# Mutational analysis of a minibinder against a SPOR domain-containing protein

Target, a SPOR domain-containing protein from Hyphomicrobiales (possibly one domain of it): MKAEKAAVPKAKDDQTASINSSNGALGYVAVLSSQKTRVDALKAFADAQQKHPDVLGTKTPDVQEANLGDKGMWYRAVVGPPGSREAAANLCGQLKSAGYNGCWVSAY

Starting minibinder, 76 residues: DAEEAMEAYAEQVMADIRVLARREPNPRVFAELARSNYENAVAHLREVGREEGLPRVAERIIREMRRQYREVMRAQ

Predicted structure:
């Protein structure tokens, strides 16, 4: 019995990617922070941008809303505009290398 | 409330992993991306000083990743 994670359906990957770099996805963003208000999300983005201008200096903030029901409404500072999966992942990697934790990739 | 904030953070990470499973049907690509998101989330929570409850929250995210991986495999 093989590990449940390890199934190696690598050929399927190429099959779904036969067309494009987006591979059927609408778009991806790097999420930097999640805050209780829109203003705090924008402040968190500006703070990260000021601390890491070599990664974020030319990037545009956006705010994504997340309704968690009984846990309330949360506001995410994201790097706009949506782009490729690779672009979002690379941005998170650059931020991690610069010492910023908490970047994750979301499908927009 | 620090515990509530940590749970809300984890919920968002898990919700986004669920969306990724629908958008990245390739199991290898999904697994790599979900694992990266998990690792970054845990590093963030550890950095902001929310060590209490962190193992439980991390376990919840891993269980969700495994559940979503099985769904991605089933859709093959």
């Amino acid at each position: 019995m093989k590990a449940e994670k390890a199934a190696v359906p690598k050929a399927k990957d190429d099959q779904t990617a036969s067309i494009n770099s987006s591979n059927g996805a609408l778009g991806y963003v790097a999420v930097l922070s999640s805050q209780k208000t829109r203003v705090d999300a924008l402040k968190a983005f500006a703070d990260a941008q000021q601390k890491h201008p070599d990664v974020l200096g030319t990037k545009t903030p956006d705010v994504q809303e997340a309704n968690l029901g009984d846990k309330g409404m949360w506001y995410r500072a994201v790097v706009g505009p949506p782009g490729s999966r690779e672009a979002a992942a690379n941005l998170c990697g650059q931020l991690k290398s610069a010492g910023y934790n908490g970047c994750w990739v979301s499908a927009y | 409330d620090a515990e509530e904030a940590m749970e809300a953070y984890a919920e968002q990470v898990m919700a986004d992993i669920r969306v990724l499973a629908r958008r990245e049907p390739n199991p290898r690509v999904f697994a790599e991306l979900a694992r990266s998101n998990y690792e970054n989330a845990v590093a963030h929570l550890r950095e902001v000083g929310r060590e209490e409850g962190l193992p439980r929250v991390a376990e919840r995210i891993i269980r969700e990743m495994r559940r979503q991986y099985r769904e991605v495999m089933r859709a093959q």

The site spanned the target's strands and neighbouring loops and helices. Binder helix 1 lay across target W74, L68, R76 and W104, the following loop met target Y28 and R85, and helix 2 ran from target R85 past W104 to N101.

All structures and outcomes here were computed, with no measured affinities behind them. Each variant carried one binder mutation and was compared with the parent, the best design up to that point.

## The edge around target Y28 and R85

L33->M replaced a helix 2 leucine that rested against target R85. The variant was expected to be a weaker binder than the parent. Methionine kept that contact and reached target V105, but binder L20 no longer touched target Y28. The flexible side chain may have supported this edge less well than branched leucine.

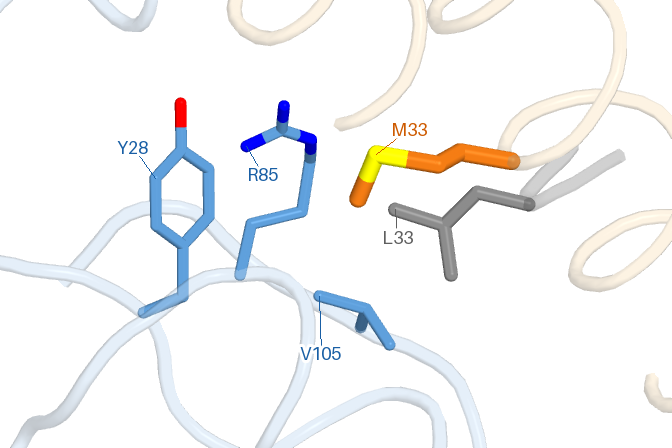
L33->M with target Y28, R85 and V105, showing the old side chain in gray, the new one in orange and target residues in blue. Here and below, any dashes link polar atoms that lie close in one sampled model; the discussion ignores those that don't recur across predictions.

E24->M changed a loop glutamate that hydrogen-bonded to target Y28 and formed a salt bridge with target R85. A weaker binder was expected. Methionine lay against both residues without either polar interaction, suggesting that nonpolar contact was a poor substitute for a carboxylate here.

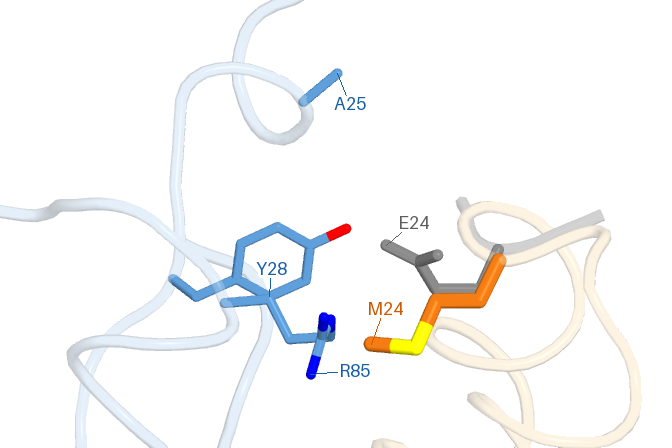
E24->M beside target A25, Y28 and R85.

L33->F put an aromatic ring in place of the leucine beside target R85. This variant, too, was expected to bind more weakly. The ring still met R85, but the binder shifted and its L20 lost contact with target Y28, possibly to accommodate the extra bulk.

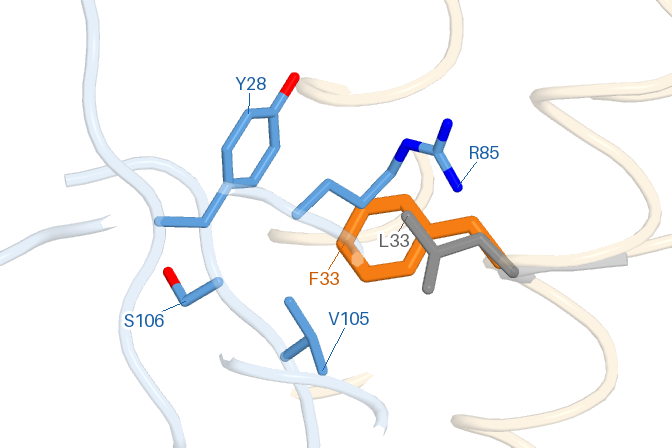
L33->F with target Y28, R85, V105 and S106.

## The central strands and the flanks of the interface

Q12->W replaced a helix 1 glutamine that hydrogen-bonded to target S34 and R76 and lay against target A66, L68 and W104. The expectation was a much weaker binder. The variant could not be placed reliably on the target, so its contacts were uncertain. Tryptophan was probably too large for the space and unable to reproduce the amide's bonding.

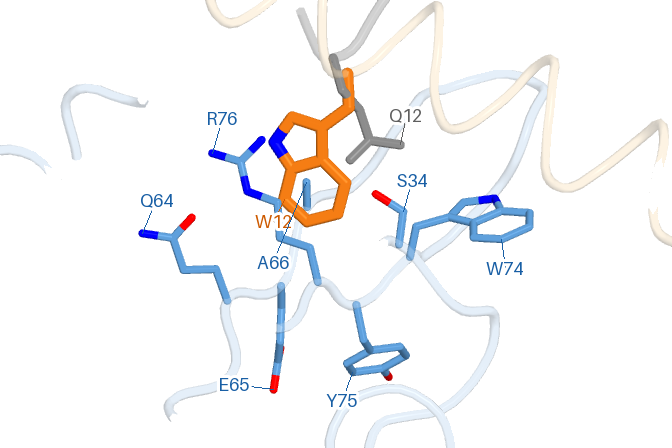
Q12->W among target residues including S34, A66, W74 and R76.

R35->E reversed the charge of a helix 2 residue with no persistent target contact. It was expected to give a weaker binder. Glutamate made no lasting contact either, and the interface offered no explanation for the decline.

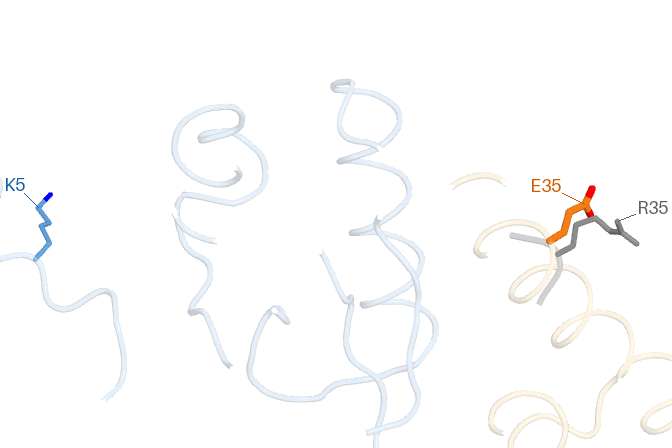
R35->E shown with target K5.

H44->Y enlarged a helix 2 side chain that sat against target loop residues N101 and G102. Binding was expected to be weaker than the parent's. Tyrosine touched the same residues, while distant binder L20 lost its contact with target Y28. The larger ring may have altered the seating of the binder, though the local contacts did not show how.

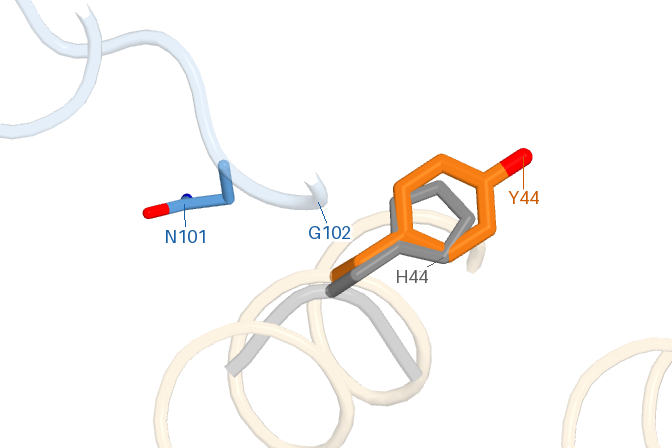
H44->Y next to target N101 and G102.

N26->P altered a binder loop residue that had no consistent contact with the target. The variant was expected to be a far weaker binder, and no dependable bound arrangement emerged. Because proline restricts the backbone and lacks an amide hydrogen, it may have distorted the connection between helices 1 and 2.

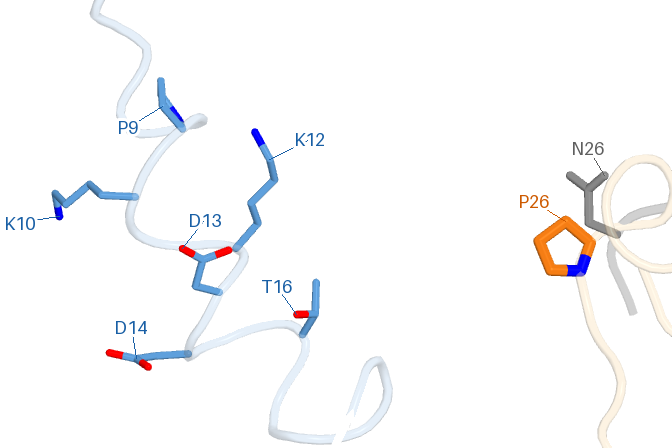
N26->P shown with target P9, K10, K12, D13, D14 and T16.

D16->S removed a helix 1 carboxylate that formed a salt bridge with target R76, hydrogen-bonded to target W104 and S106, and rested on W104. Weaker binding was expected. Serine still touched W104 and hydrogen-bonded to the backbone of target V105, but the binder shifted, and its Y9 exchanged packing against target W104 for a hydrogen bond. These new bonds apparently did not compensate for the lost charged network.

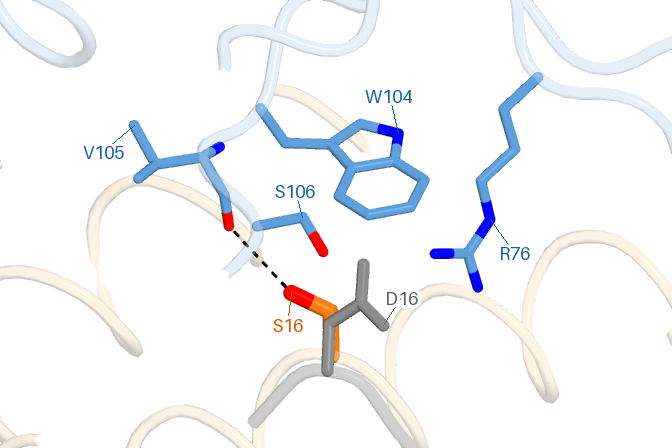
D16->S with target R76, W104, V105 and S106.

L33->W introduced the largest side chain where leucine had contacted target R85. The result was expected to be a weaker binder. Tryptophan stayed on R85, but the binder moved: its R23 gained a hydrogen bond to the backbone of target G27, while its Q12, V13 and D16 stopped packing against target W104. Bulk at the edge seemed to loosen the centre of the interface.

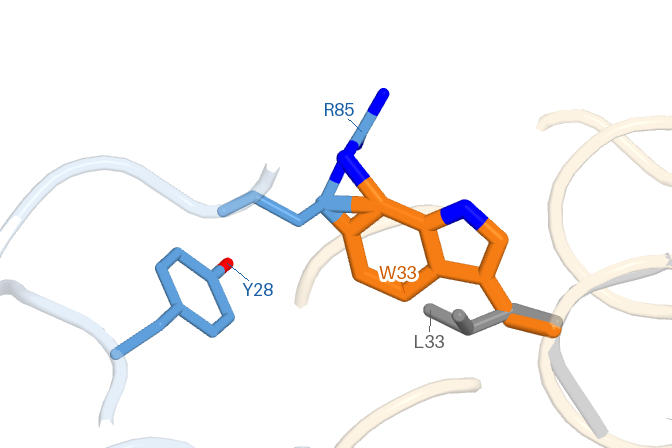
L33->W near target Y28 and R85, with the old binder superimposed on the new pose.

N26->Q lengthened the loop asparagine, which lacked a stable target partner, by one methylene group. Expected binding was essentially unchanged, and the parent was retained. Glutamine likewise formed no lasting contact. Together with the proline result, this suggested that backbone freedom mattered more here than side-chain length.

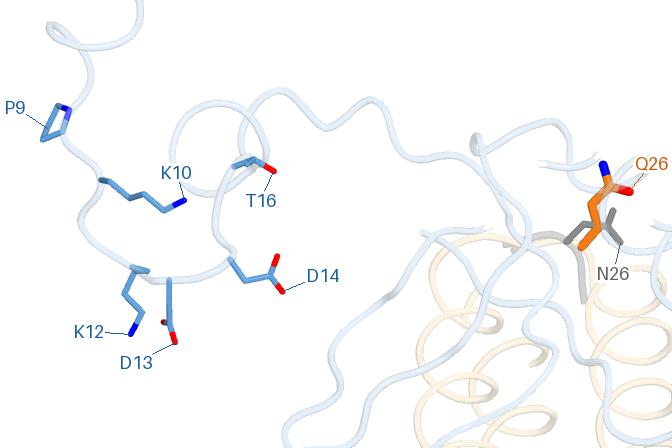
N26->Q shown with target P9, K10, K12, D13, D14 and T16.

D16->L substituted a similarly shaped hydrocarbon for the aspartate bonded to target R76, W104 and S106. A much weaker binder was expected, and its position on the target was uncertain. Leucine's side chain could form neither a salt bridge nor hydrogen bonds, and probably left those target groups without a partner.

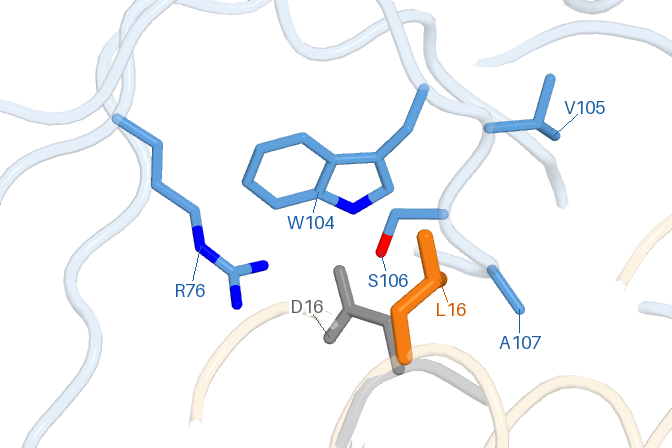
D16->L superimposed on the parent's pose, with target R76, W104, V105, S106 and A107.

D16->R placed a long, positive side chain where aspartate had paired with target R76. This variant was also expected to bind far more weakly. No reliable complex was obtained, plausibly because of crowding and repulsion from R76. Of the replacements at this position, small, polar serine had cost the least.

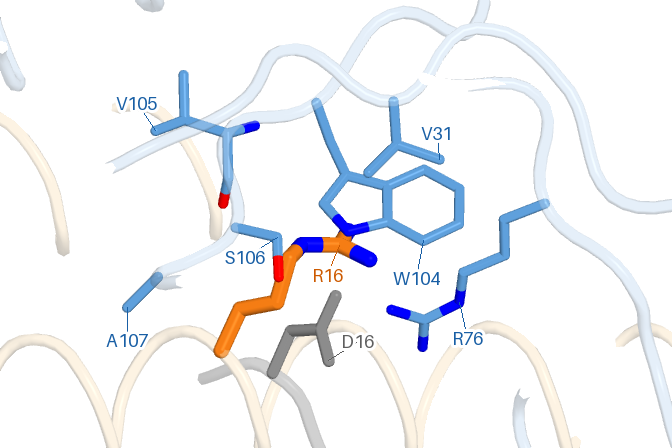
D16->R superimposed on the parent's pose, with target residues including R76, W104 and S106.

## Helix 1 from target Y28 to W74

L20->T put a smaller, polar residue in place of the helix 1 leucine that leaned on target Y28. The variant was expected to be a stronger binder and became the parent. Threonine only grazed target A107, and binder E24 lost its salt bridge with target R85. At the other end of the helix, however, binder E4 and A5 gained contact with target W74, and binder Y9 with target G102. Less bulk at position 20 may have let the whole helix settle more favourably.

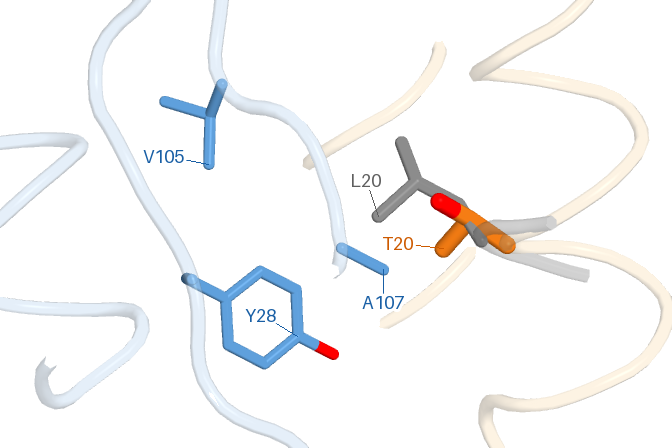
L20->T with target Y28, V105 and A107.

Q12->N, made in the T20 parent, shortened the amide that hydrogen-bonded to target S34 and R76 and touched target L68 and W104. It was expected to weaken binding. Asparagine kept the S34 bond and the packing, but bonded to R76 through its backbone. Binder E4 and A5 left target W74, and binder E11 lost a salt bridge with target K71. The shorter reach may have forced an adjustment along the helix.

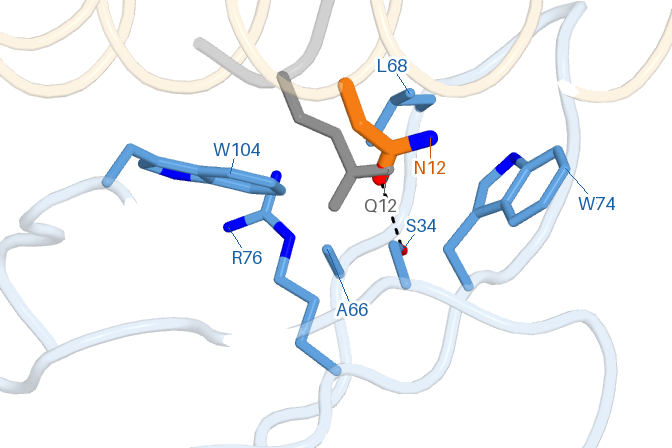
Q12->N among target S34, A66, L68, W74, R76 and W104.

## The two ends of helix 2

E47->S removed the charge from a residue that, in this parent, only brushed target G99 and N101. The variant was expected to be a much weaker binder and had no well-defined placement on the target. Such light contacts did not explain a loss of this size, although serine's lower helix propensity may have contributed.

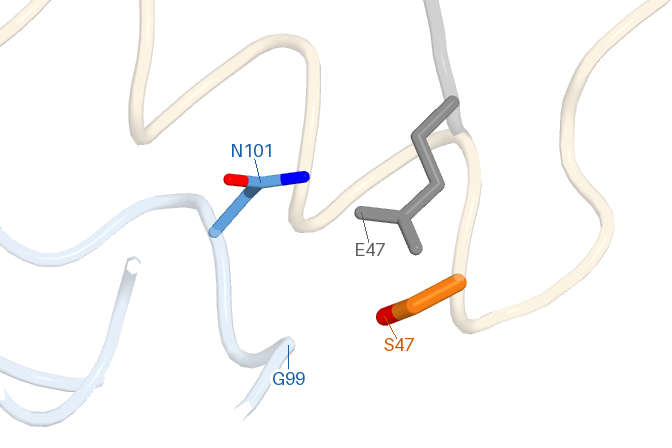
E47->S superimposed on the parent's pose, with target G99 and N101.

V29->A trimmed a side chain that lay against target R85 near the start of helix 2. A stronger binder was expected, and the mutation joined T20 in the new parent. Alanine still touched R85, and the salt bridge between binder E24 and target R85 returned. The smaller residue may have made room for that pairing, and alanine generally suits a helix better than valine.

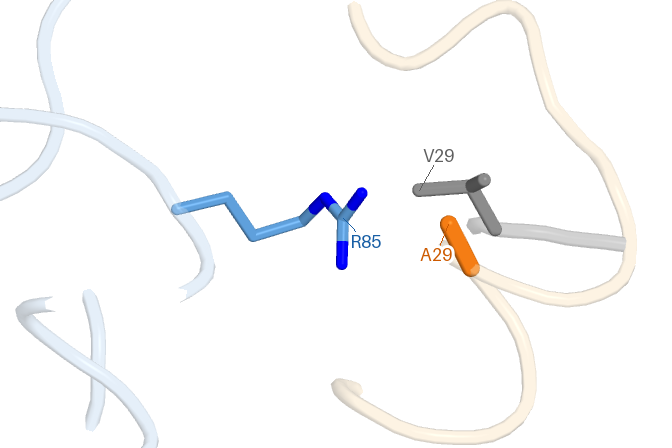
V29->A beside target R85.

## The strand-facing side of helix 1

T20->L restored the original leucine in the A29 parent, where threonine made only glancing contact with target A107. Binding was expected to be much weaker, so T20 stayed. Leucine regained target Y28 and binder E47 hydrogen-bonded to target N101. However, binder Y9 and L33 lost their packing against target G102 and Y28, respectively, and binder E11 lost its salt bridge to target K71. This supported the inference that leucine's local contact came at the expense of the overall fit.

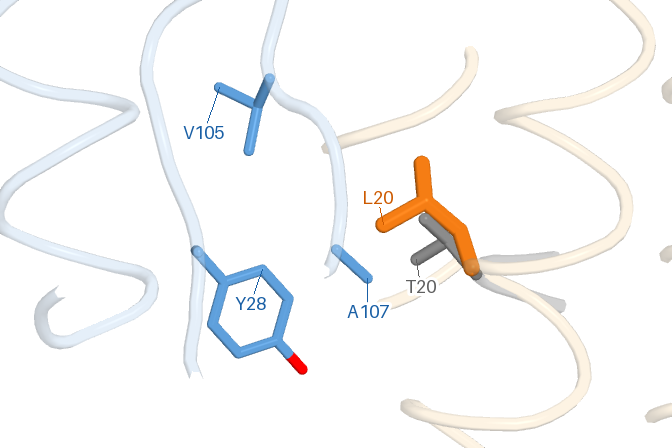
T20->L with target Y28, V105 and A107.

Q12->L replaced the glutamine that hydrogen-bonded to target S34 and R76 and now lay against target L68, R76 and W104. The variant was expected to be a far weaker binder. Leucine still touched L68 and W104 but lost the hydrogen bonds and the R76 contact. Taken with the tryptophan and asparagine results, this suggested that the position needed both an amide and glutamine's length.

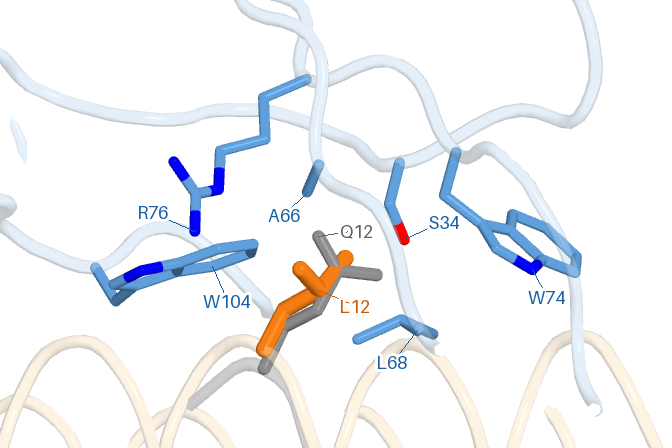
Q12->L among target S34, A66, L68, W74, R76 and W104.

## The interface as a whole

The best design carried L20->T + V29->A. It was expected to be a much stronger binder than the starting design, and its interface was modelled with confidence.

Final sequence: DAEEAMEAYAEQVMADIRVTARREPNPRAFAELARSNYENAVAHLREVGREEGLPRVAERIIREMRRQYREVMRAQ

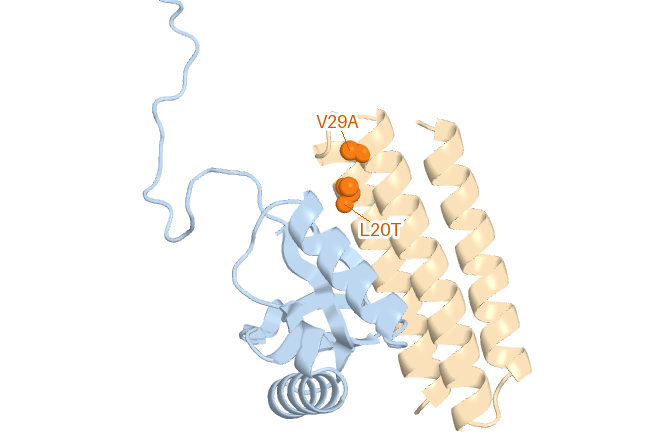
The final complex, with the target in pale blue, the binder in pale orange and the side chains changed by L20->T + V29->A as orange spheres.

The predictions favoured a polar centre on binder helix 1: glutamine at 12 to reach target S34 and R76, and aspartate at 16 to pair with target R76 and hydrogen-bond to target W104 and S106. Binder Y9, V13 and N37 surrounded target W104, binder A5 and A8 met target W74, binder E11 paired with target K71, and binder N37 and N40 bonded to the target backbone, although none of these supporting positions was varied.

Around target Y28 and R85, the preferred binder residues were glutamate at 24, leucine at 33, and small side chains at 20 and 29, namely threonine and alanine. Near target N101, binder H44 was preferred to tyrosine and E47 to serine. The predictions argued against nonpolar residues at binder positions 12, 16 and 24, a positive charge at 16, methionine or aromatic rings at 33, proline at 26 and charge reversal at 35. Overall, they favoured preserving the polar centre and reducing bulk at positions 20 and 29.